# Designing a minibinder for a BadM/Rrf2 regulator

How can a small protein grip a surface where oily side chains lie among charged and polar ones? It must cover the former without stranding the latter away from water or bonding partners. That is the problem facing a 64-residue minibinder on a largely helical site of a BadM/Rrf2 family transcriptional regulator from Marinilabiliaceae.

Target sequence: MLSTTCKYAVRALIYIGMKGSEENRANARIIANELGIPMQFLSKILQIFVRKGLLKSVKGPTGGFFLARKPEEITLYDIVKIIDGPGFFETCLIGTGLCQSSTNKIERCPVHDRFSAVREQVVNYFKSENIKGIIERMGHDERILLKL

Starting binder: QLTYDSAGVTSAERRAIIEALAKELFRADGQAHLFEEDELDFDYDAYSDEELDEQIRRFLRALQ

Predicted starting complex, target first:
């Protein structure tokens, strides 16, 4: 399950991809109001993406955010790795630690081998799903983001 | 249910409450590593006390 932070991060990036451009930046106050989330919470998420090279920002009263990469180049996998960390895809299904790929069978969780095929399919989905595809399936209608 | 009464709260106290709630929201979501106390780059002086109260209420709803 994606974290709440990651869920809002995905929705914010979709919104910015729909409404923001280098010429018409998406305003953080508007985004926070549209999504109904605290502005300071959103601001921290967006600043992380600027530092990671997924967003660019322009300061000032007409400033805001726009995508730093083409929307088809930003996958759900990229977002999850930044917000929830690389271990999100490696966490043991029934344990509290990482699912170790180890030759020591005592250290491997008991469901590792059977679950690994399912994990691979989930990872492949996240790598195949990008901001452009999501926007296109939404018909460029941001109201779906508000209902989530 | 958490509630927030703004009576007698100063602007400085509002900032402190928001900083604490933001830290707690990231922590409760397992994302404490994304937040450091001095990294909210937010211009509190650009906002009225009423606007900051709305942000506090949003944080409280998110933490429920």
């Amino acid at each position: 399950m994606l974290s709440t932070t990651c869920k809002y991060a995905v929705r914010a990036l979709i919104y910015i991809g729909m409404k923001g451009s280098e010429e018409n930046r998406a305003n953080a106050r508007i985004i926070a109001n549209e999504l109904g989330i605290p502005m300071q919470f959103l601001s921290k998420i967006l600043q992380i993406f600027v530092r990671k090279g997924l967003l660019k920002s322009v300061k000032g009263p007409t400033g805001g955010f726009f995508l730093a990469r083409k929307p088809e180049e930003i996958t759900l996998y990229d977002i999850v790795k930044i917000i929830d960390g690389p271990g999100f895809f490696e966490t043991c299904l029934i344990g509290t630690g990482l699912c170790q790929s180890s030759t020591n069978k005592i250290e491997r969780c008991p469901v590792h081998d059977r679950f690994s095929a399912v994990r691979e399919q989930v990872v492949n989905y996240f790598k195949s799903e990008n901001i452009k595809g999501i926007i296109e399936r939404m018909g460029h209608d941001e109201r779906i983001l508000l209902k989530l | 249910q958490l509630t927030y009464d703004s009576a007698g709260v100063t602007s400085a106290e509002r900032r402190a409450i928001i900083e604490a709630l933001a830290k707690e929201l990231f922590r409760a979501d397992g994302q404490a590593h994304l937040f450091e106390e001095d990294e909210l780059d937010f211009d509190y002086d650009a906002y009225s006390d009423e606007e900051l109260d709305e942000q506090i209420r949003r944080f409280l709803r998110a933490l429920q």

All structures and binding outcomes here are computed, not measured. Each candidate mutates the working design, meaning the best binder so far.

## 1. Position 62

Q: Binder Ala62, in helix 3, makes no lasting target contact. Does mutating alanine 62 to methionine render the binder less effective?

A: No, it is predicted to be far more effective. Methionine reaches target Tyr8, Ile37, Pro38 and Phe41, probably covering a hydrophobic patch beyond alanine's reach. The mutation is kept.

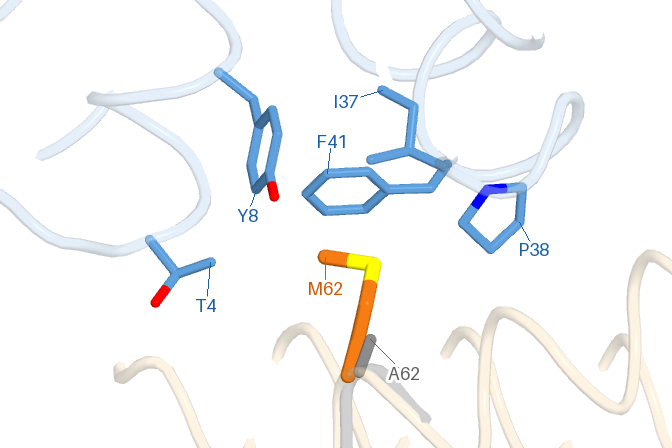
Alanine 62 (old, gray) to methionine (new, orange), with target Tyr8, Ile37, Pro38 and Phe41 (blue). Here and below, any dashes link polar atoms that lie close in one sampled model; the discussion ignores those that don't recur across predictions.

## 2. Position 18

Q: Binder Ile18, in helix 1, rests against target Gln40. What does isoleucine 18 to glutamate do to affinity?

A: It sharply reduces predicted affinity, leaving no reliable pose. Burying a charge here may be costly.

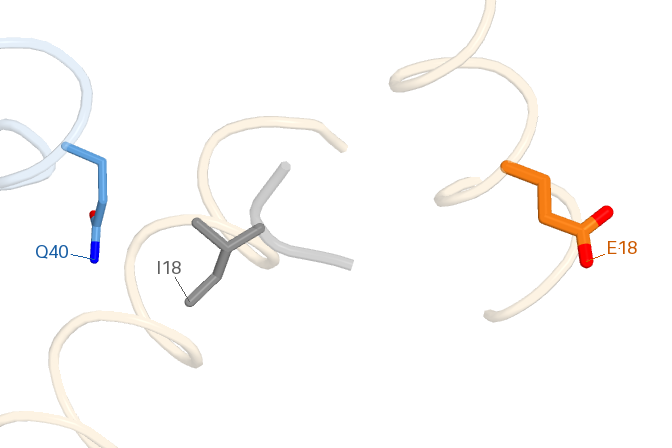
Isoleucine 18 to glutamate, overlaid on the earlier pose beside target Gln40.

## 3. Positions 42 and 58

Q: Binder loop residue Phe42 touches target Met39 and Gln40; binder Arg58 hydrogen-bonds to target Asn33 and Ile37. How would phenylalanine 42 to tryptophan plus arginine 58 to histidine change the interaction?

A: They would be expected to weaken it. Tryptophan trades target Met39 for Ser43, and histidine bonds to target Gly36 instead. Either shift could be responsible.

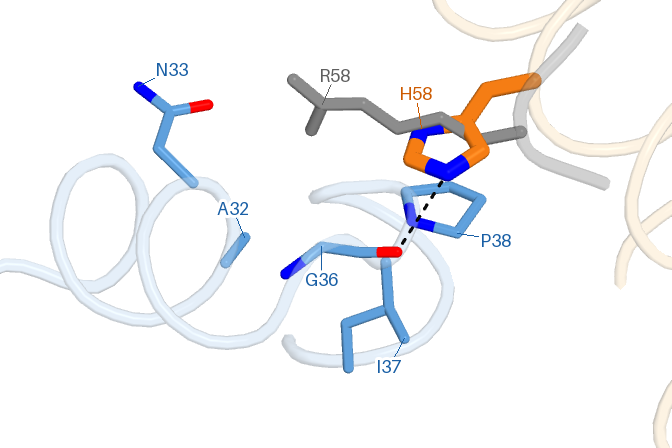
Arginine 58 to histidine, near target Asn33, Gly36 and Ile37.

## 4. Positions 26 and 29

Q: In binder helix 1, Phe26 contacts target Thr5, Phe41 and Lys44, while Asp29 hydrogen-bonds to target Thr4 and Thr5. Do phenylalanine 26 to glutamine and aspartate 29 to threonine make binding less effective?

A: Yes, far less in the prediction, with no trustworthy pose. Both aromatic packing and hydrogen bonding may suffer.

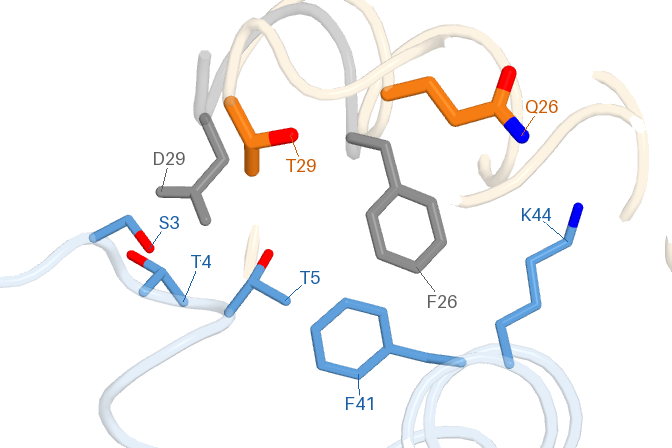
Phenylalanine 26 to glutamine and aspartate 29 to threonine, near target Thr4, Thr5 and Phe41.

## 5. Positions 38 and 62

Q: Binder loop residue Asp38 pairs with target Lys44 and Arg51; binder Met62 covers the hydrophobic patch. What do aspartate 38 to glycine and methionine 62 to alanine do to affinity?

A: They reduce computed affinity. Neither replacement holds a contact, and candidate 1 suggests that losing methionine matters.

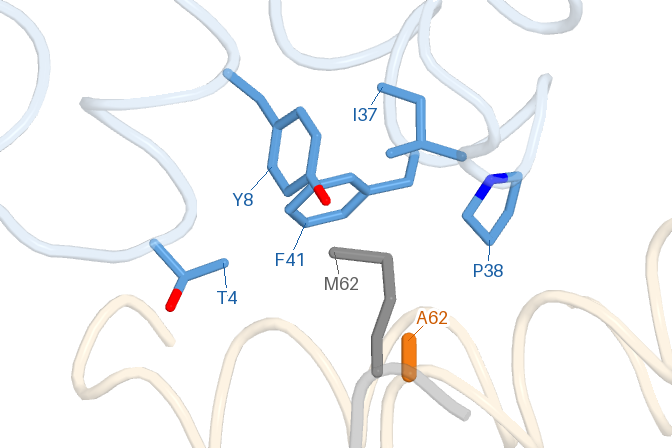
Methionine 62 to alanine, facing target Tyr8, Ile37 and Phe41.

## 6. Positions 41 and 62

Q: Binder loop residue Asp41 bonds through its backbone to target Gln47, and binder Met62 occupies its patch. How would aspartate 41 to histidine plus methionine 62 to tryptophan change the interaction?

A: They would greatly weaken the modelled interaction. Histidine keeps the bond and tryptophan adds target Thr4, but binder Arg58 loses its packing against target Ile37. Crowding is possible, though neither mutation is isolated.

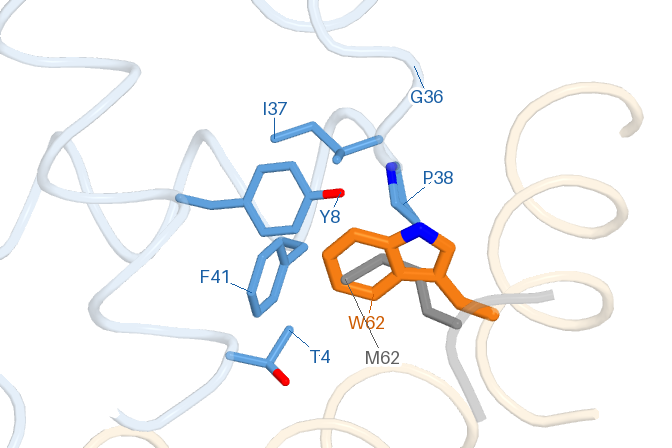
Methionine 62 to tryptophan, among target Thr4, Tyr8 and Ile37.

## 7. Positions 17, 22 and 39

Q: Binder Ile17 and Ala22 (helix 1) and Glu39 (loop) lack steady contacts. Do isoleucine 17 to arginine, alanine 22 to leucine and glutamate 39 to proline impair binding?

A: No, predicted binding improves greatly, and all three join the working design. Leucine meets target Gln40 and Phe41, proline grazes target Lys44 and Gln47, and arginine finds no partner. Added packing or a stiffer loop could explain the gain.

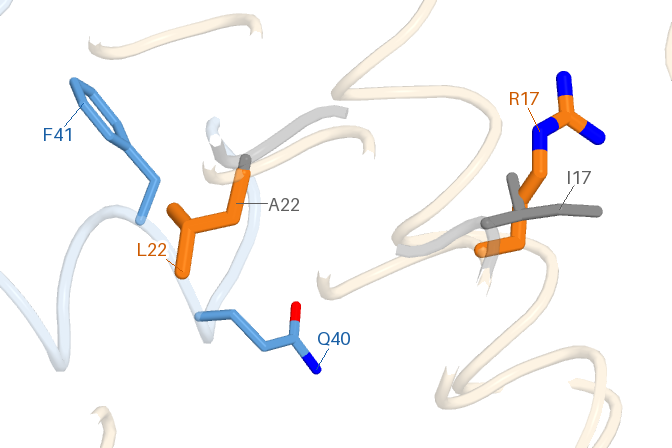
Alanine 22 to leucine and isoleucine 17 to arginine, with target Gln40 and Phe41.

## 8. Positions 29, 40 and 58

Q: Binder Asp29 and Arg58 make the hydrogen bonds described above; binder loop residue Leu40 touches target Gln40, Ser43 and Lys44. What do aspartate 29 to lysine, leucine 40 to aspartate and arginine 58 to valine do to affinity?

A: Predicted affinity falls steeply, and the binder's placement becomes uncertain. Lysine and valine probably cannot reproduce those bonds, but any of the three mutations could contribute.

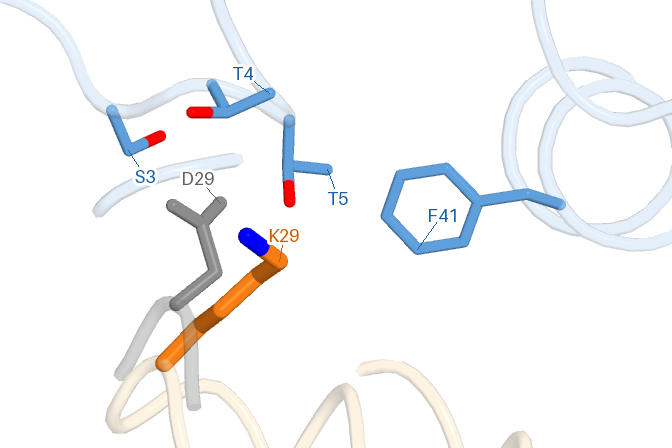
Aspartate 29 to lysine, beside target Ser3, Thr4 and Thr5.

## 9. Position 26

Q: Binder Phe26 lies against target Thr5, Phe41 and Lys44. How would phenylalanine 26 to glutamine alone change the interaction?

A: It would weaken it, by prediction. Glutamine only brushes target Lys44, suggesting that the ring's packing matters. Candidate 4's larger drop hints that binder Asp29 matters too, although the working design has since changed.

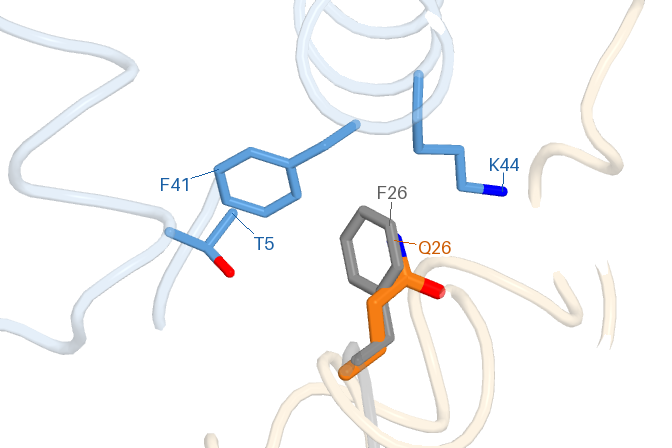
Phenylalanine 26 to glutamine, with target Thr5, Phe41 and Lys44.

## 10. Position 44

Q: Binder loop residue Tyr44 touches target Gln40. Does tyrosine 44 to asparagine render the binder less effective?

A: Yes, much less, as modelled. The contact disappears, binder Phe42 leaves target Met39, and binder Arg58 loses its bond to target Asn33. Tyrosine may brace the surrounding interface.

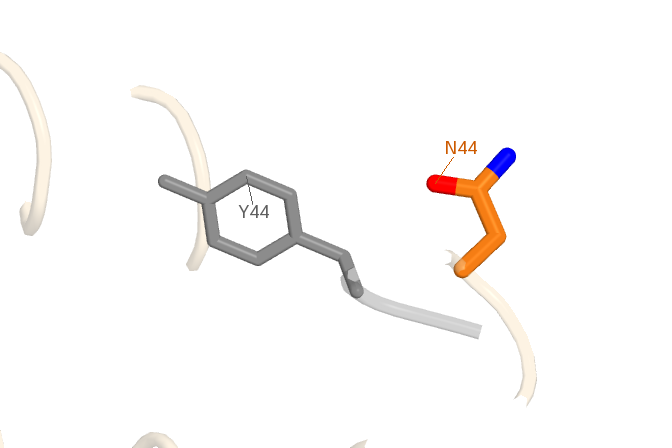
Tyrosine 44 to asparagine, with the old binder overlaid on the new pose.

## 11. Position 25

Q: Binder Leu25, in helix 1, contacts target Phe41. What does leucine 25 to glutamate do to affinity?

A: It lowers predicted affinity. The contact persists, but binder Met62 loses target Tyr8. A carboxylate is probably a poor neighbour for this oily surface.

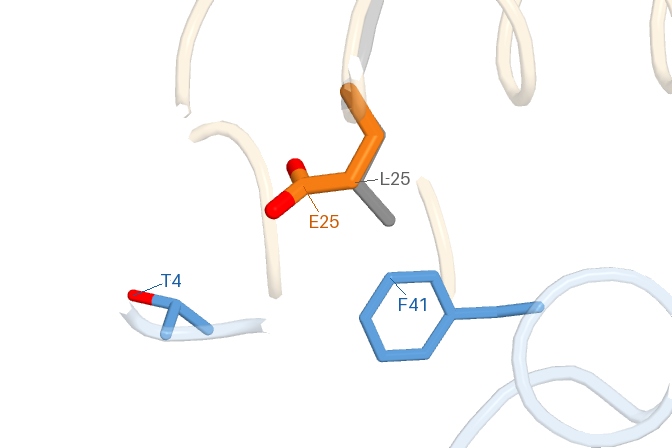
Leucine 25 to glutamate, near target Thr4 and Phe41.

## 12. Positions 34, 35 and 62

Q: In binder helix 2, Leu34 touches target Ile48 and Ile83, and Phe35's backbone bonds to target Lys44; binder Met62 covers its patch. How would leucine 34 to phenylalanine, phenylalanine 35 to aspartate and methionine 62 to tyrosine change the interaction?

A: They would weaken the computed interaction. Phenylalanine keeps leucine's contacts, aspartate disengages, and tyrosine exchanges target Pro38 for Thr4. Either loss might explain the decline.

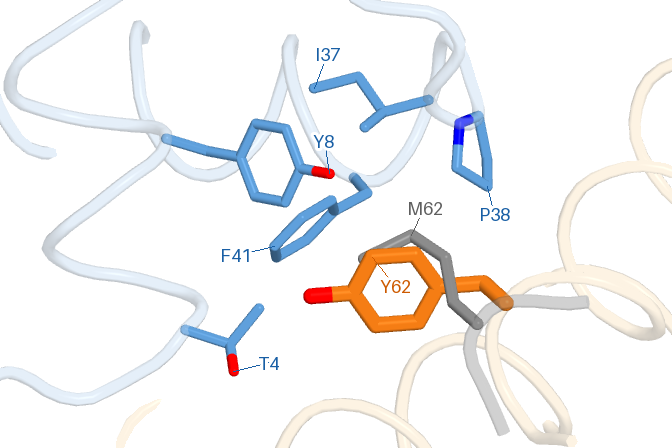
Methionine 62 to tyrosine, with target Thr4, Tyr8 and Pro38.

## 13. Positions 22, 25 and 26

Q: Binder Leu22, Leu25 and Phe26 all touch target Phe41. Do leucine 22 to asparagine, leucine 25 to phenylalanine and phenylalanine 26 to glutamate impair binding?

A: Yes, predicted binding suffers severely, and no dependable pose emerges. Two polar replacements plausibly disrupt the hydrophobic cluster.

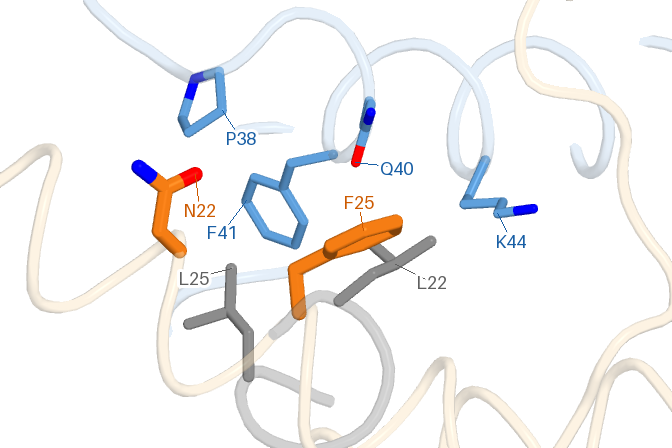
Leucine 22 to asparagine and leucine 25 to phenylalanine, near target Gln40 and Phe41.

## 14. Positions 31 and 38

Q: Binder Gln31, in helix 2, hydrogen-bonds to target Ser3 and Asp84; binder Asp38 engages target Lys44 and Arg51. What do glutamine 31 to arginine and aspartate 38 to glycine do to affinity?

A: They raise predicted affinity, and both are kept. Arginine forms a salt bridge with target Asp84 and bonds to target Ile83's backbone. Glycine retains the backbone bond to target Lys44. The new charge pair may outweigh the one lost with target Arg51, though the mutations are not separated.

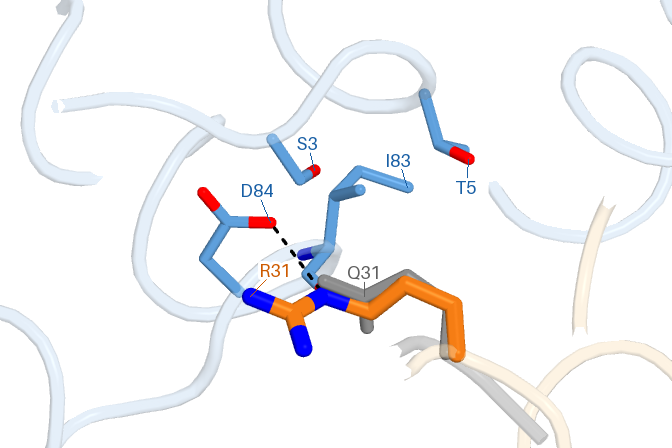
Glutamine 31 to arginine, beside target Ser3, Ile83 and Asp84.

## 15. Positions 33 and 40

Q: Binder His33, in helix 2, skims target Ile83; binder Leu40 contacts target Gln40, Ser43 and Lys44. How would histidine 33 to valine plus leucine 40 to threonine change the interaction?

A: They would be expected to weaken it. Valine has no stable contact, and threonine retains only target Lys44. The shorter side chain may loosen the loop's fit.

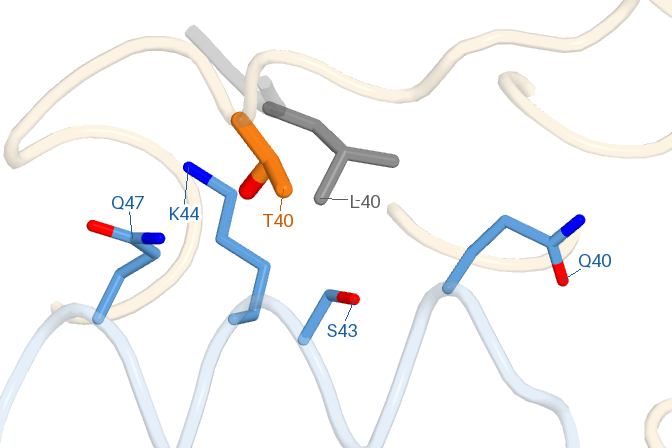
Leucine 40 to threonine, facing target Gln40, Ser43 and Lys44.

## 16. Positions 40, 51 and 59

Q: Binder Leu40 sits as before. In binder helix 3, Glu51 pairs with target Arg29, and Phe59 touches target Pro38, Gln40 and Phe41. Do leucine 40 to tyrosine, glutamate 51 to aspartate and phenylalanine 59 to tyrosine make binding less effective?

A: Yes, according to the prediction. The salt bridge survives, binder Tyr40 misses target Ser43, and binder Tyr59 gains hydrogen bonds but stops packing against target Phe41. The new bonds may not repay the lost packing.

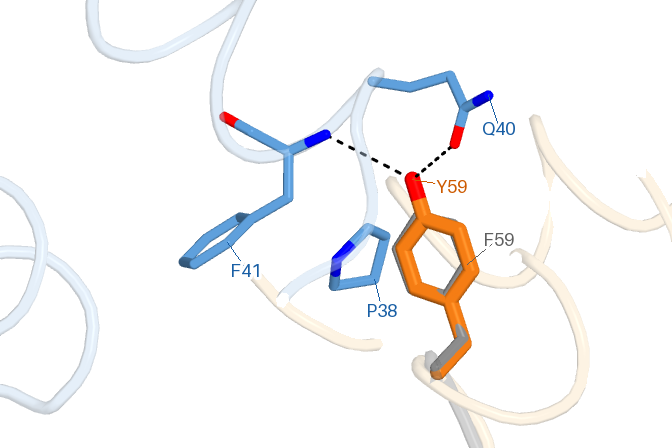
Phenylalanine 59 to tyrosine, with target Pro38, Gln40 and Phe41.

## What the target wants

Candidate 14 is the best overall, predicted to bind far better than the start. It carries binder Arg17, Leu22, Arg31, Gly38, Pro39 and Met62.

Final binder: QLTYDSAGVTSAERRARIEALLKELFRADGRAHLFEEGPLDFDYDAYSDEELDEQIRRFLRMLQ

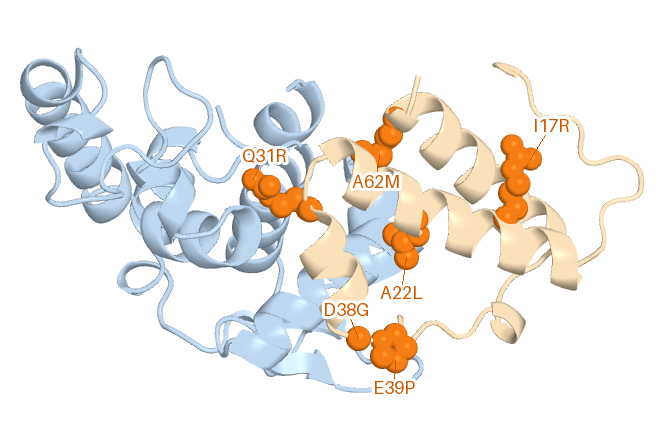
The final complex, with the target pale blue, the binder pale orange and mutated side chains as orange spheres.

The predictions favor a hydrophobic cluster around target Gln40 and Phe41, built from binder Ile18, Leu22, Leu25, Phe26, Phe59 and flexible Met62. In the binder's loop they favor Tyr44 and, less certainly, Leu40 and Phe42.

Around this core, they favor matched polar partners: binder Asp29 for target Thr4 and Thr5, binder Arg31 for target Asp84, and binder Arg58 for target Asn33 and Ile37. These preferences rest on combined mutations.

They disfavor glutamate at binder positions 18 and 25, polar replacements for the rings at 26 and 44 and, tentatively, bulky aromatics at 62.